# Varying a minibinder against bis(5'-adenosyl)-triphosphatase

Our target was bis(5'-adenosyl)-triphosphatase, from Amniota.

Target sequence: MSFRFGQHLIKPSVVFLKTELSFALVNRKPVVPGHVLVCPLRPVERFRDLRPDEVADLFQVTQRVGTVVEKHFHGTSLTFSMQDGPEAGQTVKHVHVHVLPRKAGDFHRNDSIYEKLQKHDKEEEDSPVSWRSEEEMAEEAAALRVYFQ

Starting minibinder: SNLTPAQRAKLAELRARLAERRAKLQSVRARIEAAGPSMTKAQKEAFEDELVKIYAQAFDVALEGERAGLDEVLEPEEERLDREITELIEYLQQ

This is the structural model for those sequences.
């Protein structure tokens, strides 16, 4: 166990991409198939406190990850979301970009994804029993790693 | 403890790399302590940059260990290093 995401310790087995400044991991409770996270290595709470090279690397990694999950999960669009600060719904005090592959008809209103993301962060803290297994997460991370070889 | 010869060689390599990262961390910690609570913003940022590099290198060891089936054996050393690095980064952010 070697990675911190807020108060959570993340196993290497769920990480599918790492650079010198950022890492990407699969989600315990994906809102849609292929919902993943991209985070800076440094445990920074607010986006404004990232350094210029960290911002650049974060969004370069986000772009690469978006292309891969859209392809792998047969999406036709992407949602990228960052909740920065408590009034925006940030409950994990570590900058993270949600990456969600989207398909026609996955929600009847596009704004519903925002409401699901707010619930997603809260539910991650509330109930370990409702989370995907470590084995399921590790299998997904292994499948995604193939695209970055 | 029934590691293959290849796993034993890899474990020795990864432990040596962790020991090197820990030595660098102790050097940075000593310099942070010597600078004291009156550090400038520029000093804090420079120390954070050093700590992030150490963290990224420790992260590489953890990923290689997972691939080699050595994650459980290395976990205590990796967790101690992770905790020490992240605690120092959090201290510098105050």
């Amino acid at each position: 166990m070697s990675f911190r995401f807020g108060q959570h310790l993340i196993k290497p087995s769920v990480v599918f991409l790492k650079t010198e400044l950022s890492f990407a991991l699969v989600n315990r409770k994906p809102v849609v198939p292929g919902h993943v996270l991209v985070c800076p290595l440094r445990p920074v709470e607010r986006f404004r406190d990232l350094r210029p090279d960290e911002v650049a690397d974060l969004f370069q990694v986000t772009q690469r990850v978006g292309t891969v999950v859209e392809k792998h999960f047969h999406g036709t669009s992407l949602t990228f979301s960052m909740q920065d600060g408590p009034e925006a719904g940030q409950t994990v005090k570590h900058v993270h970009v949600h990456v969600l592959p989207r398909k026609a008809g996955d929600f009847h209103r596009n704004d519903s994804i925002y409401e699901k993301l707010q619930k997603h962060d809260k539910e991650e803290e509330d109930s370990p029993v409702s989370w995907r297994s470590e084995e399921e997460m590790a299998e997904e991370a292994a499948a995604l790693r193939v695209y970055f070889q | 403890s029934n590691l293959t010869p290849a796993q034993r060689a890899k474990l020795a390599e990864l432990r040596a790399r962790l020991a090197e990262r820990r030595a660098k961390l102790q050097s940075v910690r000593a310099r942070i302590e010597a600078a004291g609570p009156s550090m400038t913003k520029a000093q804090k940022e420079a120390f954070e940059d050093e700590l992030v590099k150490i963290y990224a290198q420790a992260f590489d060891v953890a990923l290689e260990g997972e691939r080699a089936g050595l994650d459980e054996v290395l976990e205590p050393e990796e967790e101690r290093l992770d905790r020490e690095i992240t605690e120092l980064i959090e201290y510098l952010q105050q």

The structures and binding effects here are all model predictions, so experiments might show something different.

## Helix 2 and the target's Phe3, Lys18 and Arg51

The first variant changed binder arginine 22 to methionine, phenylalanine 59 to leucine and glutamate 66 to leucine. Put simply, it was predicted to stick about as tightly as before. Residue 22 made no lasting contact in either form, and residue 66 stayed against target Pro12 and Ser13. Leu59 kept target Phe3 and Lys18 but traded Val15, Phe23 and Leu41 for Met1. The starting sequence remained our working design.

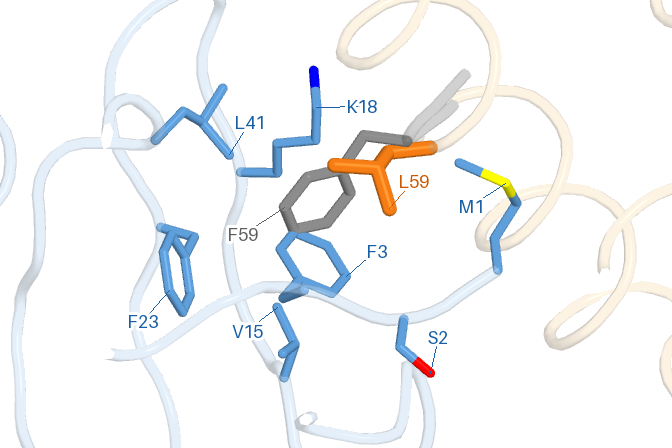
Here is phenylalanine 59 to leucine near target Met1, Phe3 and Lys18, with the old side chain gray, the new one orange and target residues blue. In every panel, a dashed line is a polar contact in that particular model; the text follows the consensus of the predictions, so the two can differ.

As for aspartate 49 to glutamate, phenylalanine 59 to tyrosine and aspartate 71 to serine, the binder ended up with far worse predicted binding. Its Asp49 had formed a salt bridge with target Arg51, while Asp71 had no regular partner. Burying a hydroxyl among Phe59's largely hydrophobic neighbors may have been costly, but no reliable complex emerged to tell us.

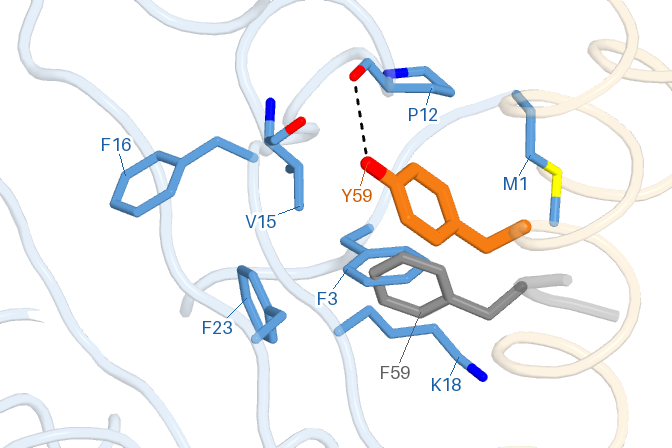
Phenylalanine 59 to tyrosine appears among target Phe3, Val15, Lys18 and Phe23.

The modelled outcome of aspartate 49 to alanine with aspartate 71 to valine was a large loss of target engagement. Alanine could not pair with the charge of target Arg51, but the binder's placement became uncertain, so we could not blame either mutation alone.

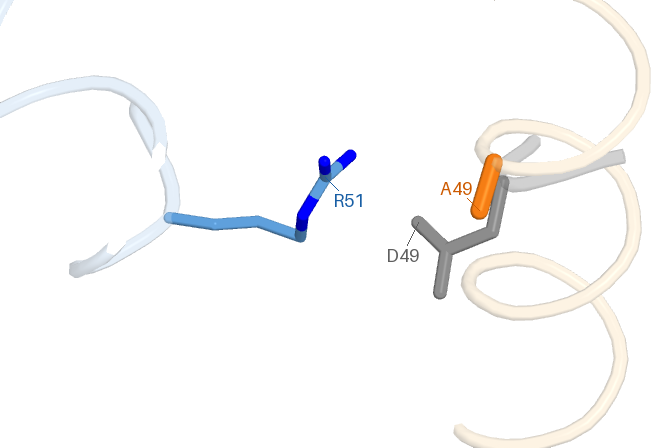
Aspartate 49 to alanine is shown beside target Arg51.

Changing aspartate 60 to glutamate and threonine 86 to aspartate made the predicted grip far looser. Binder Asp60 had paired with target Lys18 close to Glu20, and Thr86, on helix 3, had rested against target Arg4. Both new acids might seem to suit those positive partners, yet there was no trustworthy arrangement to explain the result.

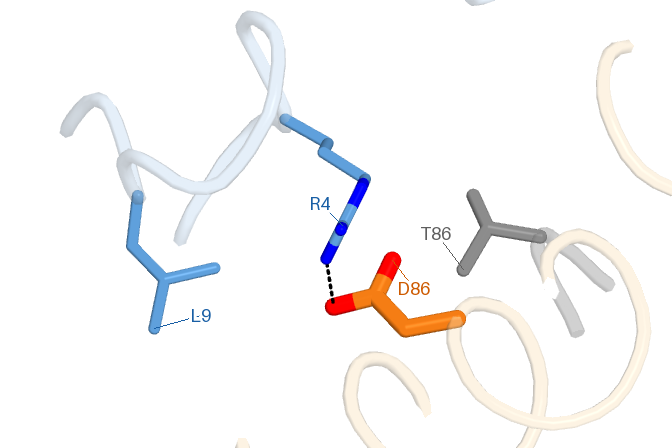
Here we see threonine 86 to aspartate with target Arg4 and Leu9.

With aspartate 49 to proline and valine 52 to isoleucine, the binder ended up binding far worse in the prediction. Pro49 only grazed target Arg51, while Ile52 still met Arg42. Binder Tyr55 also lost its hydrogen bond to the backbone of target Arg4, perhaps because the helix sat differently.

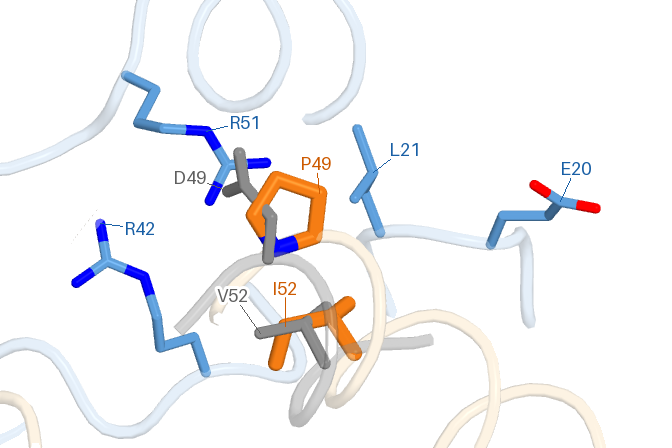
Valine 52 to isoleucine and aspartate 49 to proline appear with target Arg42 and Arg51.

The computed outcome of alanine 56 to serine was an improvement in engagement. Ala56 had leaned on target Glu20 and hydrogen-bonded through its backbone to Lys18. Serine kept that bond and added hydrogen bonds to both residues, suggesting that a small hydroxyl suited this polar spot. This became the working design.

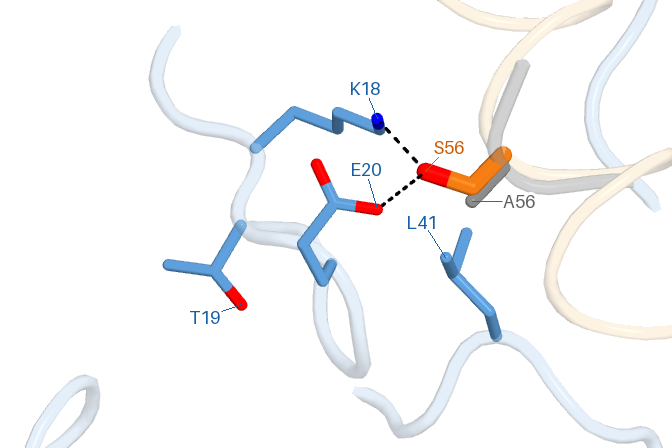
Alanine 56 to serine is drawn with target Lys18 and Glu20.

Put simply, glutamate 45 to proline was predicted to make the binder stick less tightly. Glu45 had lain against target Arg51 and made a backbone hydrogen bond to it. Proline kept neither interaction, which probably explained the loss, and the mutation was dropped.

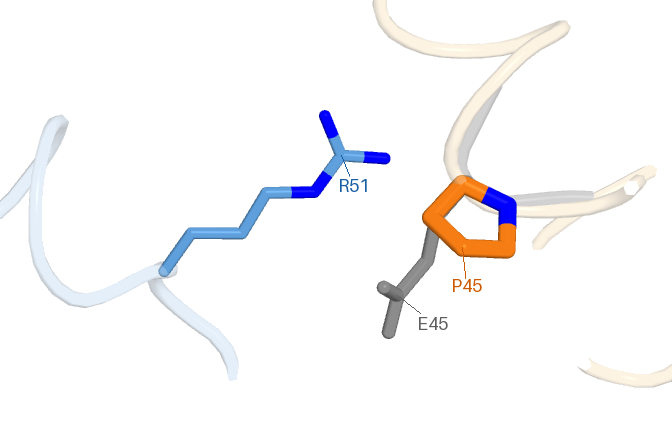
This is glutamate 45 to proline beside target Arg51.

As for aspartate 49 to glutamine and serine 56 to glutamine, predicted binding ended up far worse. The first removed the charge facing target Arg51, and the second may have been too long for serine's place by target Lys18 and Glu20. Without a dependable bound structure, those remained guesses.

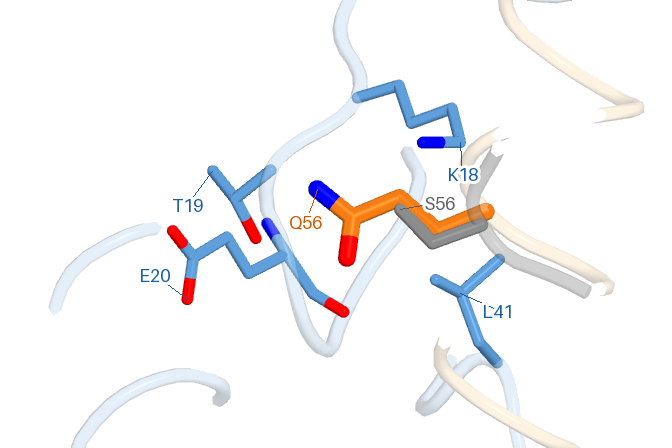
Serine 56 to glutamine appears near target Lys18, Glu20 and Leu41.

## The middle of helix 2 and the target's Pro12

For phenylalanine 59 to leucine with glutamate 66 to tyrosine, the predicted outcome was improved engagement. Leu59 again sat against target Met1, Phe3 and Lys18. Tyr66 kept glutamate's partners, target Pro12 and Ser13, and an aromatic face plausibly suited the proline ring better. Elsewhere, binder Ser56 gained a hydrogen bond to the backbone of target Glu20, while Glu45 and Glu48 let go of target Arg51. Both mutations joined Ser56 in the working design.

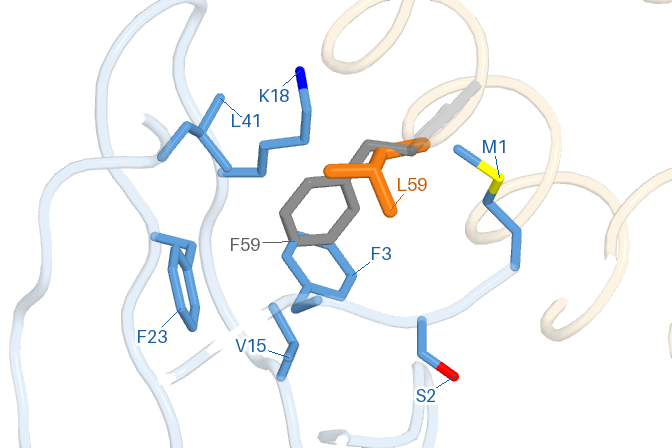
Phenylalanine 59 to leucine is shown among target Met1, Phe3, Lys18 and Leu41.

Changing aspartate 49 to histidine, serine 56 to isoleucine and glutamine 93 to phenylalanine loosened the predicted hold. His49 merely brushed target Arg51, and residue 93 lost its faint touch on target Pro43. Ile56 reached target Leu41 but lacked serine's hydroxyl bonds, consistent with a preference for a small polar residue there. None was kept.

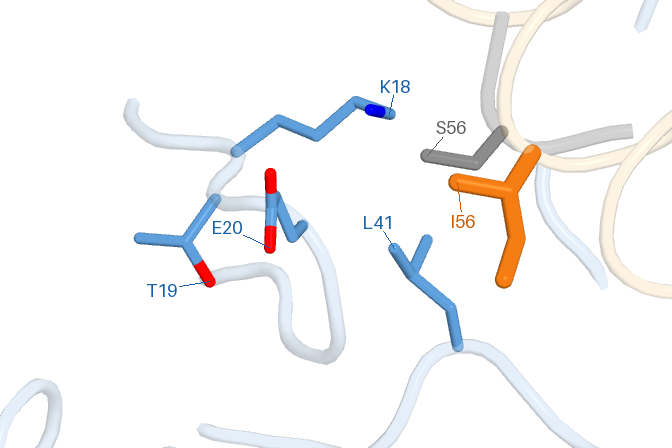
Here is serine 56 to isoleucine with target Lys18, Glu20 and Leu41.

As for leucine 59 to histidine, leucine 63 to arginine and aspartate 82 to leucine, computed binding ended up far worse. Both original leucines had touched target Phe3 and Lys18, and Asp82 had engaged target Met1, Ser2 and Arg4. Now the binder sat differently, with His59 by target Gln63, Arg63 paired with target Glu20 and Asp57, and Leu82 unengaged. Making the hydrophobic center polar may have undone the original fit.

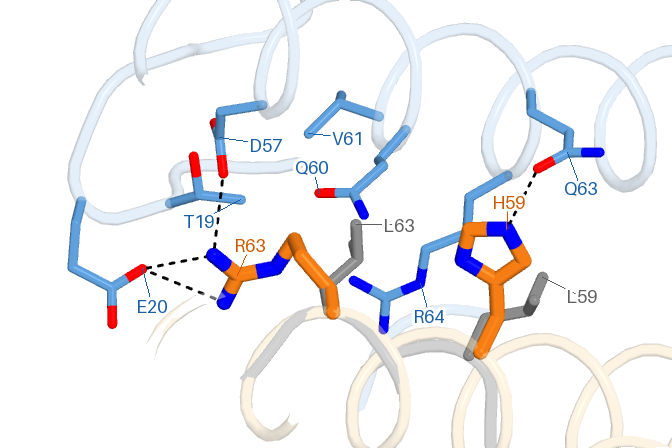
Leucine 63 to arginine and leucine 59 to histidine appear near target Glu20, Asp57 and Gln63, with the old binder laid onto the new pose.

The predicted outcome of aspartate 60 to glutamine with glutamate 78 to lysine was a large loss of engagement. Again the binder moved. Residue 60 exchanged its salt bridge with target Lys18 for contact with Trp131, and residue 78 left target Met1. Asp60 may have helped position the binder, though it was never changed alone.

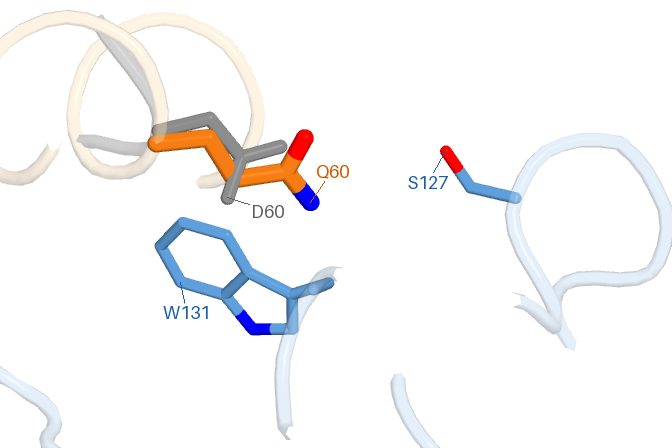
Aspartate 60 to glutamine is drawn by target Ser127 and Trp131, with the old binder superimposed on the new pose.

## The edges at target Pro43, Pro12 and Arg51

Put simply, arginine 22 to methionine, aspartate 49 to proline and isoleucine 89 to phenylalanine were together predicted to make the binder stick more tightly. Met22 stayed out of the interface, and Pro49 replaced the salt bridge to target Arg51 with packing. Where Ile89 had touched target Pro43, the larger Phe89 also reached Arg42, while binder Tyr55 and Leu59 picked up target Leu41. The broader packing may have helped, although no mutation was isolated. All three entered the working design.

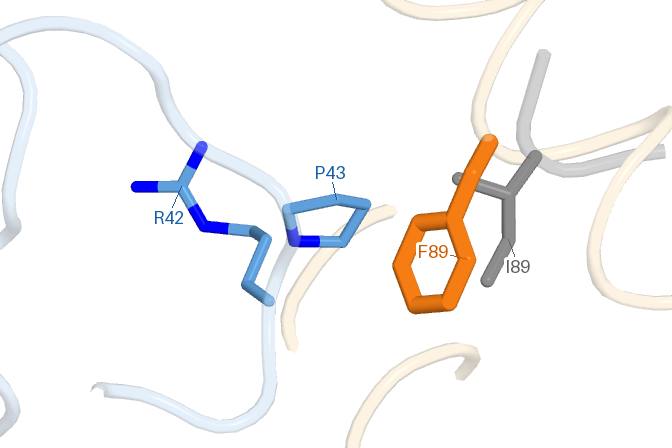
Isoleucine 89 to phenylalanine appears with target Arg42 and Pro43.

With tyrosine 66 to leucine, the binder ended up binding worse in the model. Both side chains touched target Pro12 and Ser13, and a potentially repulsive approach between binder Arg67 and target Arg145 disappeared, so the contacts alone did not explain it. The ring probably fitted that surface better, and Tyr66 stayed.

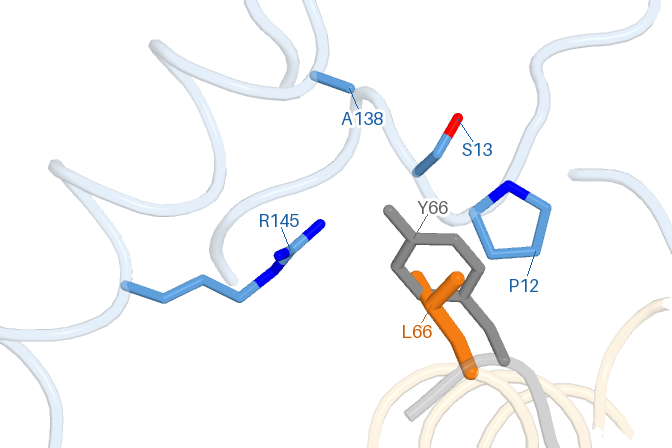
Here we see tyrosine 66 to leucine with target Pro12, Ser13 and Arg145.

The outcome of proline 49 to glutamate was essentially no change in predicted engagement. Glu49 also lay against target Arg51, but formed no salt bridge and came near the negative Asp53. Either residue seemed tolerable, and the working design kept proline.

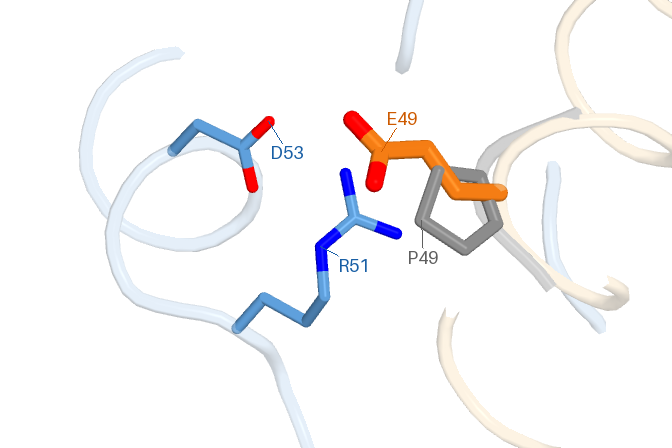
Proline 49 to glutamate is shown beside target Arg51 and Asp53.

## The target's amino terminus

Changing leucine 59 to isoleucine, alanine 62 to arginine and glutamate 78 to phenylalanine made the binder stick far less tightly in the prediction. Ile59 traded target Leu41 for Met1. Arg62 and Phe78 both touched and hydrogen-bonded to that methionine, while binder Ala58 lost contact with it. The larger side chains may have crowded the terminus, but the contacts gave no clear cause.

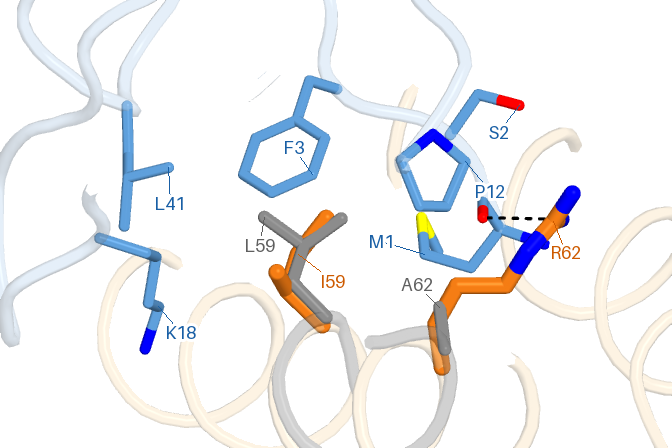
Leucine 59 to isoleucine and alanine 62 to arginine appear near target Met1, Phe3, Pro12 and Leu41.

## The whole interface

The best design carried Met22, Pro49, Ser56, Leu59, Tyr66 and Phe89. It was predicted to bind far better than the start, with a confidently modelled interface.

Final sequence: SNLTPAQRAKLAELRARLAERMAKLQSVRARIEAAGPSMTKAQKEAFEPELVKIYSQALDVALEGYRAGLDEVLEPEEERLDREITELFEYLQQ

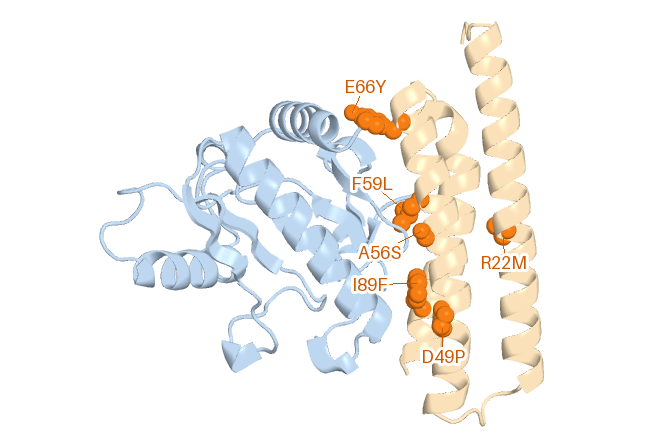
The whole final complex shows the target in pale blue, the binder in pale orange and side chains changed from the start as orange spheres.

So what did this target want? On binder helix 2, the predictions favored a hydrophobic center, with leucine or phenylalanine at 59 and leucine at 63 against target Phe3. Beside it, they favored a small hydroxyl at 56 for target Lys18 and Glu20, and an aromatic ring at 66 for target Pro12. Single mutations supported those last two choices.

Combined mutations pointed more tentatively to aspartate at 60 for target Lys18 and phenylalanine at 89 for target Arg42 and Pro43. Binder Tyr55, Glu78, Asp82 and Thr86 supplied hydrogen bonds along the target's first few residues, while the salt bridge from position 49 appeared dispensable.

The predictions argued against proline at 45 and, less certainly, against bulk at 56 or 62, polar replacements at 59 and 63, and replacing Asp60.